Design review of a minibinder against a TF-B3 domain-containing protein

The site on this TF-B3 domain-containing protein from Lithocarpus litseifolius poses a problem of mixed chemistry. Its β-strands and a neighboring loop present aromatic and aliphatic side chains among charges and backbone polar groups. A binder has to cover the greasy surface while compensating for the water it strips from the polar parts.

Target sequence: MKKKITVSDIDSLSRLLIAKDLVKEHILPQWETSFIEGIKDGVVVAIWDFDTMTEHQLRFKQWSSNESCVFNGMWNRDFVSRRQLKVGDEIGLFWDQSNSRFNFSVLNRASSN

Starting minibinder, 87 residues: QSVQQLFLQLFKMLKKGQGASKKQILQILQKILPLLPKSLRKEARKVIKQAEKSGFDERSLRKLRKAAKKVEKKYKQYLFSNHSQNQ

Here is the predicted structure of the unmutated complex.
């Protein structure tokens, strides 16, 4: 799945928002029911950065109000700052079942930082 | 050896002033080719032919880097598009 970085994804909140439809289509079908129930309280997940070949950890949590999900925890340090993410950058995400981790990549950079 | 590791090695060798041989570059490209989805292999073979014909002057190396970057970008788009566990 792909997402363009918004202002709220790089501000002081330290979280990446994933819309509920993307979560339901691309992530939840691959997880067991017990694991899905745990995302309401938040679970620690591994994220493989495809571009740098490094692994990081974030918390993945589903919001009760609208079923959207967030990656939070050290999102600003480990992704925004480390990868110099900017508004309009396009990132990719998918769940790798074989390695039980997300994969992350910067697919396109916004024009003229 | 993953596809991402092979692309990183390729671009390191194609950097200005690295002096990598045509043989080394072709060996990496030949390792990448079978790991790509079939839809990208035709474009990757064109990059191989471009490398074979290159005089390895600065202009031809820039064009080769650009062509290889296009294949890498398309490969990443393939992986991160509607990729599902069914594959």
């Amino acid at each position: 799945m792909k997402k363009k970085i918004t202002v709220s994804d790089i501000d002081s909140l330290s979280r990446l928002l994933i819309a509920k439809d993307l979560v339901k289509e691309h992530i939840l079908p691959q997880w067991e029911t017990s694991f899905i129930e745990g995302i309401k309280d938040g679970v620690v997940v591994a994220i493989w950065d495809f571009d740098t070949m490094t692994e990081h950890q974030l918390r993945f949590k589903q919001w009760s109000s609208n079923e959207s999900c967030v990656f939070n925890g050290m999102w600003n340090r480990d992704f925004v700052s480390r990868r110099q993410l900017k508004v309009g950058d396009e990132i990719g995400l998918f769940w790798d079942q074989s390695n039980s981790r997300f994969n992350f990549s910067v697919l396109n950079r916004a024009s003229s930082n | 050896q993953s596809v991402q590791q092979l692309f990183l090695q390729l671009f390191k060798m194609l950097k200005k002033g690295q002096g990598a041989s045509k043989k080394q570059i072709l060996q990496i490209l030949q390792k990448i080719l079978p790991l790509l989805p079939k839809s990208l292999r035709k474009e990757a073979r064109k990059v191989i032919k471009q490398a074979e014909k290159s005089g390895f002057d600065e202009r031809s190396l820039r064009k080769l880097r650009k062509a290889a970057k296009k294949v890498e970008k398309k490969y990443k788009q393939y992986l991160f598009s509607n990729h599902s566990q069914n594959q």

All structures here, and the effects of all changes, are computed rather than measured.

The starting binder uses two helices. From helix 1, Gln4, Gln5 and Leu8 rest against target Met53, with Gln4 also reaching target Phe50. Helix 4 meets Phe50 and the target's strands through residues from Lys73 to Ser81, and a loop follows it as a tail. Each step modifies the working design, meaning the best one so far.

Step 1. Gln4Asn/Phe80Thr, computed against the starting design, is strongly negative for binding. Binder Phe80 normally lies against target Phe50, Gly92 to Phe94, Asn103 to Ser105 and Leu107. The variant has no reliable bound structure. Threonine is probably too small to cover that patch, although the shortening of Gln4 may share the blame. Neither change is kept.

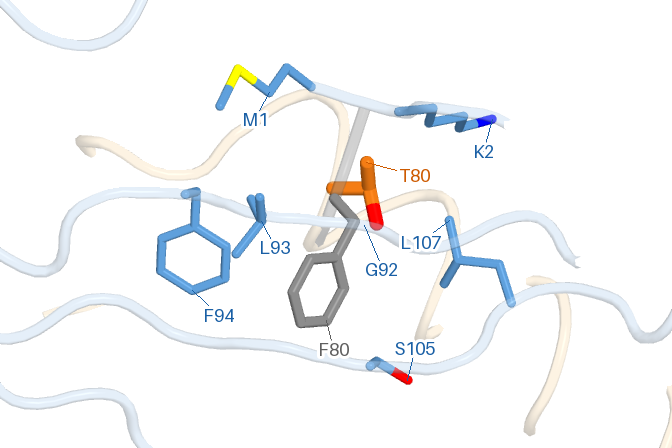
Phe80Thr laid onto the earlier pose, with the old side chain gray, the new one orange and target residues including Gly92, Phe94 and Leu107 blue. Only one of the repeated predictions is pictured each time, with dashes for its possible hydrogen bonds; the text follows the consensus of the predictions, so the two can differ.

Step 2. When Gln5Asn/Phe80Tyr is modeled, the complex is destabilized. Binder Asn5 still touches target Met53. Tyr80 keeps most of the ring's contacts and gains a hydrogen bond to the backbone of target Phe104, but loses target Phe50. Accommodating the hydroxyl may cost aromatic packing, though the two changes cannot be separated. Both are dropped.

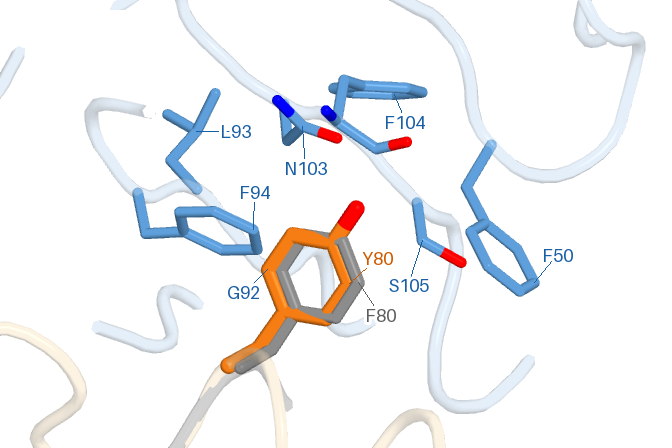
Phe80Tyr with target residues including Phe50, Phe94 and Phe104.

Step 3. Lys76Arg lowers predicted affinity. On helix 4, Lys76 forms a salt bridge with target Asp51 and hydrogen bonds with target Ser105 and the Val106 backbone, while lying along Phe50 and Leu107. Arginine retains only the Phe50 and Val106 contacts. Positive charge alone seems insufficient, perhaps because the broad guanidinium fits poorly where a compact amine reaches several partners. Lysine stays.

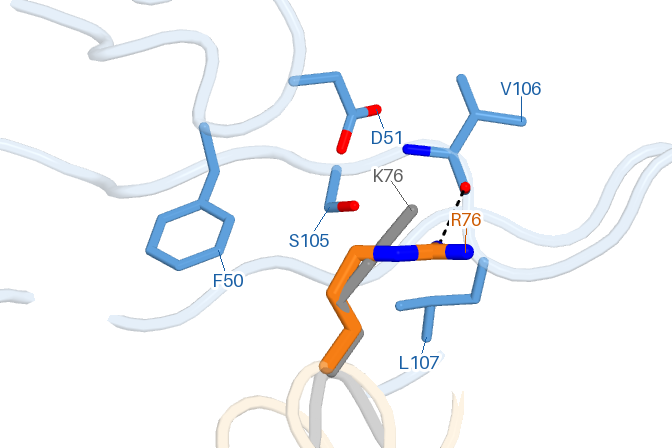
Lys76Arg with target Phe50, Asp51, Ser105, Val106 and Leu107.

Step 4. Leu8Met/Gln85Leu appears inconsequential for predicted binding. Binder Met8 meets target Met53 as leucine does, a conservative hydrophobic exchange. In the tail, Gln85 has no lasting partner, and Leu85 picks up a contact with target Glu25 that brings no evident net gain. The working design is unchanged.

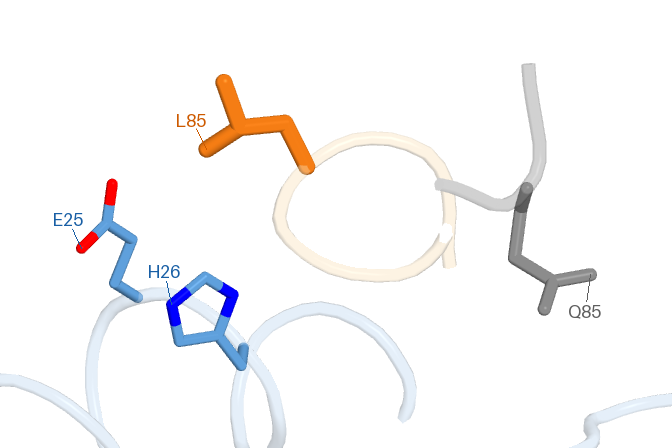
Gln85Leu near target Glu25 and His26, with the old binder laid onto the new pose.

Step 5. Relative to the working design, Lys76Asn/Gln85Ala is predicted to strongly disfavor complex formation. The binder can no longer be placed with confidence. Because Gln85 has no steady contact to lose, the likelier cause is binder position 76, where short, neutral asparagine cannot reproduce the salt bridge to target Asp51. The pair is discarded.

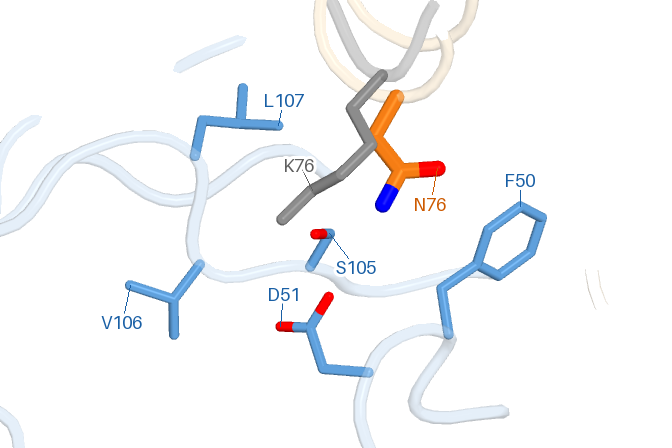
Lys76Asn with target Phe50, Asp51 and Ser105 to Leu107.

Step 6. In silico, the Leu79Val variant's affinity improves over the working design. Leu79 on helix 4 touches only target Phe50, whereas valine touches both Phe50 and Phe94. The compact, branched side chain may let the helix settle against both rings, evidently outweighing the loss of a backbone hydrogen bond between binder Phe80 and target Met1. Leu79Val is carried forward.

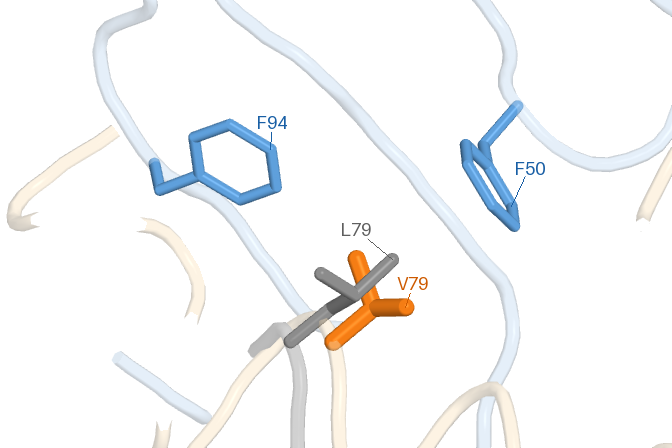
Leu79Val with target Phe50 and Phe94.

Step 7. The computed effect of Gln77Glu/Phe80Leu on binding is sharply negative. Beforehand, binder Gln77 hydrogen bonds to target Lys2 and Phe80 covers the strands; afterward, no dependable arrangement emerges. Glutamate could in principle pair with Lys2, so suspicion falls on leucine, which is hydrophobic but lacks a broad, flat face. Neither is tested alone, and neither is retained.

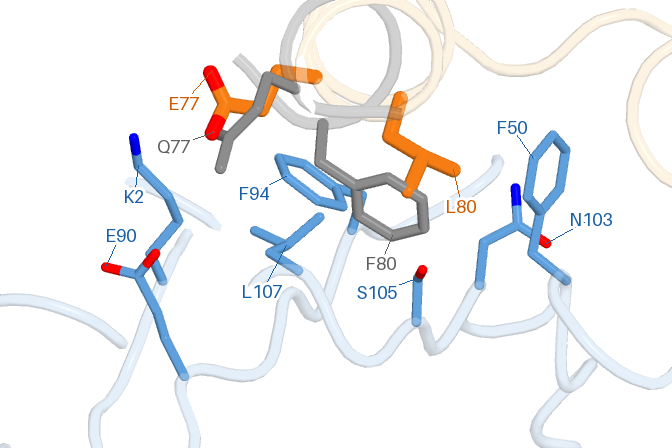
Gln77Glu/Phe80Leu with target residues including Lys2, Phe50, Glu90 and Phe94.

Step 8. Modeling Phe80Gln greatly destabilizes the complex. The binder's position on the target becomes uncertain, and here the loss belongs to position 80 alone. A flexible polar amide is presumably a poor substitute for a ring against target Phe50, Phe94 and Leu107. Phe80 remains.

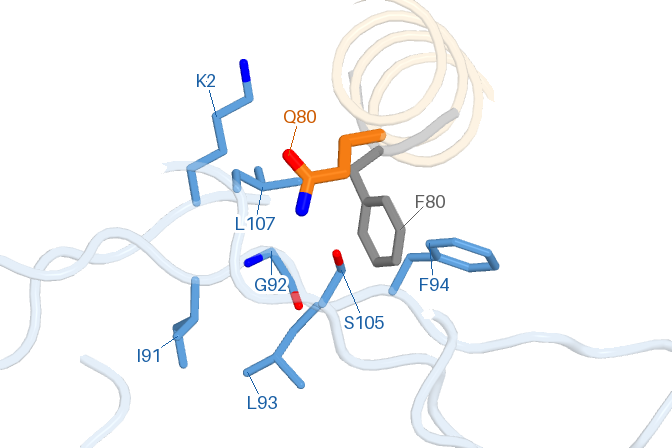
Phe80Gln laid onto the earlier pose, near target Gly92, Leu93, Phe94 and Leu107.

Step 9. With Gln4Asn/Gln87His, expected affinity goes down. Binder Asn4 keeps target Phe50 and gains a hydrogen bond to its backbone, but both it and binder Leu8 lose target Met53. At the tail's end, His87 gives up the hydrogen bond from Gln87 to the backbone of target Trp95. Either set of losses could explain the decline, and both changes are set aside.

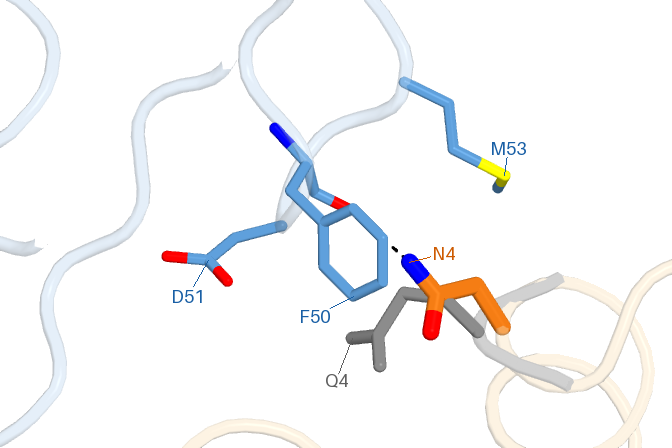
Gln4Asn with target Phe50, Asp51 and Met53.

Step 10. Ser81Asp/His83Pro appears beneficial to modeled binding. On helix 4, the hydrogen bond from Ser81 to target Lys2 becomes a salt bridge from Asp81. In the tail, His83 has by now no steady contact, whereas Pro83 rests on target Phe94. Charge pairing and a rigid nonpolar ring may both help, but their shares are unknown. Both join Val79 in the working design.

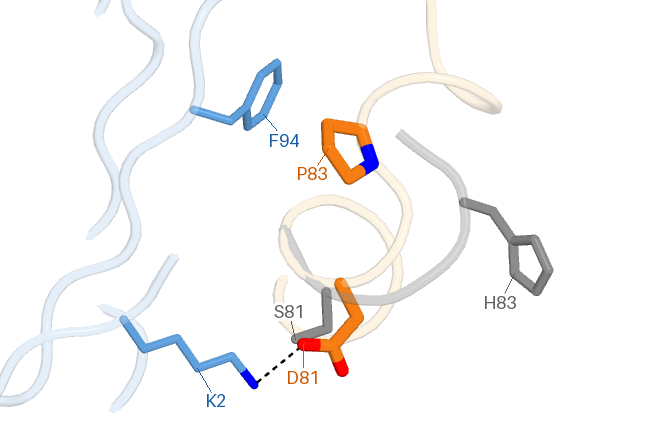
Ser81Asp/His83Pro near target Lys2 and Phe94, with the old binder laid onto the new pose.

Step 11. Computed against this working design, Val79Ala/Phe80His is heavily negative for binding. Both original binder residues touch target Phe50 and Phe94, and the variant yields no trustworthy complex. Alanine removes nonpolar surface while histidine offers a smaller, more polar ring, so together they plausibly weaken the hydrophobic center. They are not adopted.

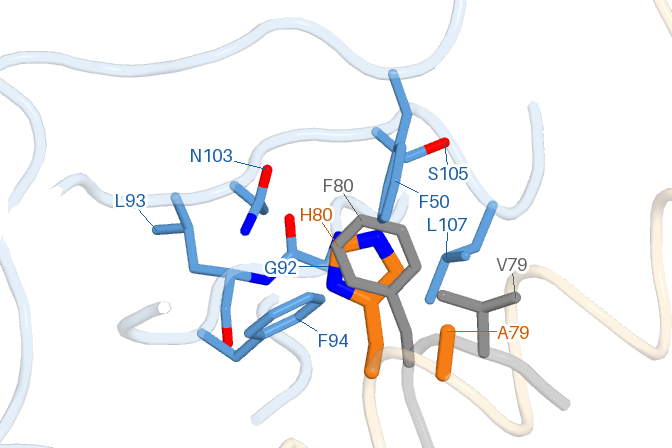
Val79Ala/Phe80His with target residues including Phe50, Phe94 and Leu107.

Step 12. When Val79Trp is modeled, the complex is severely destabilized. Tryptophan touches target Phe50 and Phe94 just as valine does, so the contacts do not explain the result. Since valine also outperforms leucine, limited room at this binder position is a reasonable inference. Valine is kept.

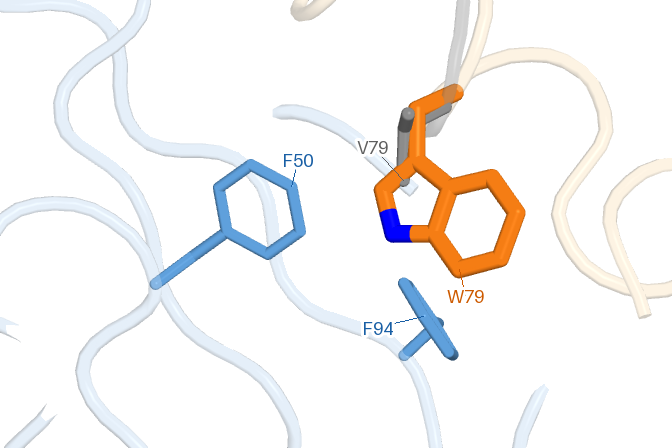
Val79Trp with target Phe50 and Phe94.

Step 13. Lys76Ala/Phe80Tyr sends predicted affinity far down. No convincing bound structure remains. Alanine cannot make the bonds that binder Lys76 forms with target Asp51, Ser105 and Val106. The milder decline with Tyr80 in step 2 suggests that losing lysine matters, though the rest of the sequence differs too. Both changes are rejected.

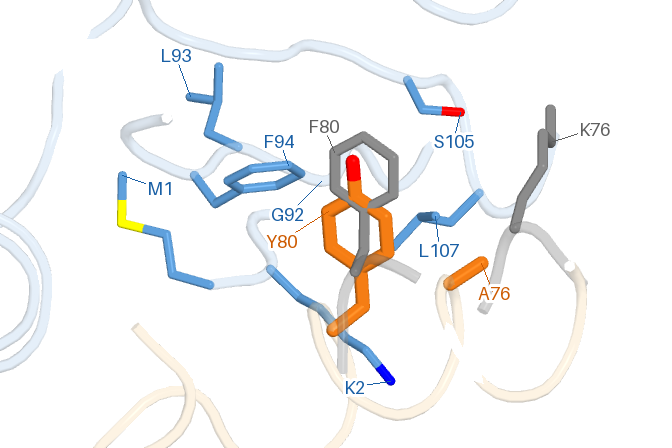
Lys76Ala/Phe80Tyr with target residues including Gly92, Phe94, Ser105 and Leu107.

Step 14. Phe80Arg appears highly detrimental to computed binding. The binder again lacks a well-defined placement. Arginine has size and a planar end, but would bring charge into the largely nonpolar patch around target Phe94 and Leu107, probably at a steep cost in desolvation. The working design keeps Phe80.

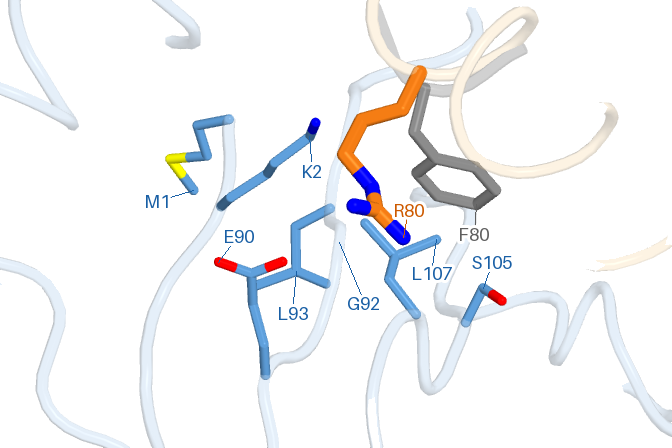
Phe80Arg laid onto the earlier pose, near target Lys2, Glu90, Gly92 and Leu107.

Step 15. Relative to the working design, Gln4Leu is expected to strongly disfavor complex formation. Leucine preserves the contact with target Phe50, but binder Leu8 loses target Met53, as it does alongside Asn4 in step 9. Glutamine's length and polar tip may help position helix 1, although this small contact difference hardly accounts for so large a drop. Gln4 stays.

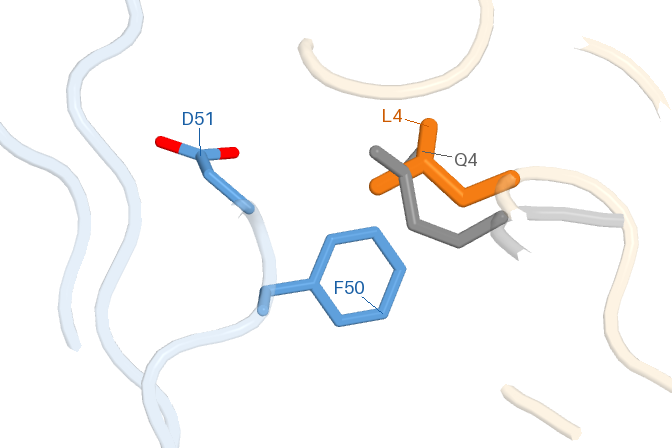
Gln4Leu with target Phe50 and Asp51.

Step 16. In silico, the Gln77Pro variant's affinity declines steeply. The hydrogen bond to target Lys2 disappears, and proline only grazes Lys2 and Leu107. Binder Lys73 also loses its hydrogen bond to target Asn108, and binder Tyr75 leaves target Phe50. These wider losses suggest that proline, lacking a backbone amide hydrogen, distorts helix 4. The change is dropped.

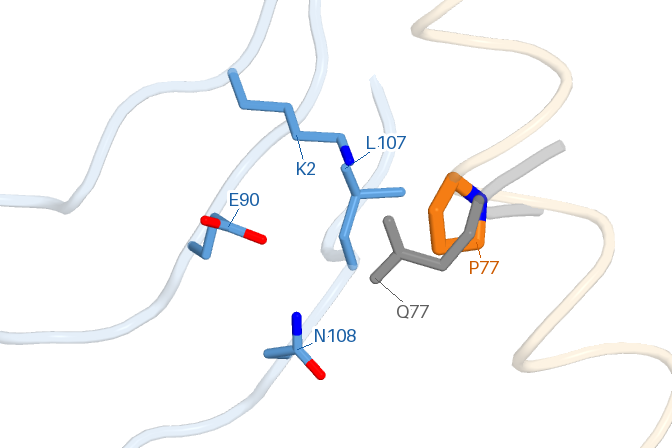
Gln77Pro with target Lys2, Glu90, Leu107 and Asn108.

Step 17. Ser2Ala/Tyr75Pro is computed to be strongly negative for binding. Binder Ser2, in a loop, only brushes target Met53, while Tyr75 leans on target Phe50 from helix 4. The variant's placement is too uncertain to read. Replacing an aromatic contact with a helix breaker is the more plausible cause, though it is not isolated. Neither change is carried forward.

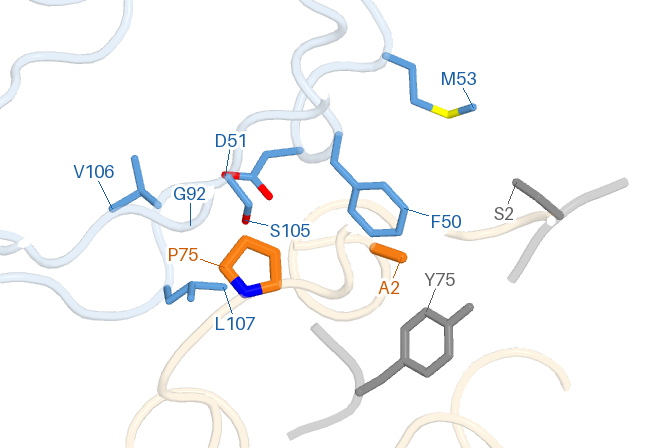
Ser2Ala/Tyr75Pro laid onto the earlier pose, near target Phe50, Asp51 and Met53.

The best design overall is the one from step 10, carrying Leu79Val/Ser81Asp/His83Pro. Its predicted binding is far better than that of the starting design, and its interface is modeled with confidence.

Final sequence: QSVQQLFLQLFKMLKKGQGASKKQILQILQKILPLLPKSLRKEARKVIKQAEKSGFDERSLRKLRKAAKKVEKKYKQYVFDNPSQNQ

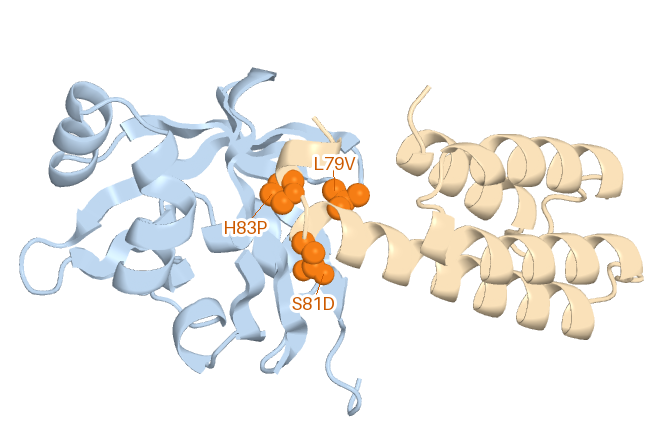
The whole final complex, with the target pale blue, the binder pale orange and the side chains that differ from the start as orange spheres.

The predictions favor an interface centered on binder positions 76 and 80. Position 80 suits phenylalanine, a nonpolar ring lying across the strands among target Phe50, Phe94 and Leu107. Glutamine and arginine each fare far worse, and no paired change involving this position helps. Position 76 suits lysine, which links target Asp51, Ser105 and Val106 in a way that even arginine does not reproduce.

Around that center, the models prefer a compact hydrophobic residue at binder position 79 that touches both target rings. They also favor, as a pair, aspartate at 81 facing target Lys2 and proline at 83 on target Phe94. Binder Gln4 is worth preserving, as are the contacts from helix 1 to target Met53. The predictions argue against bulk at 79, polar or charged side chains at 80, replacing Lys76, and proline within helix 4, as distinct from the loop beyond it.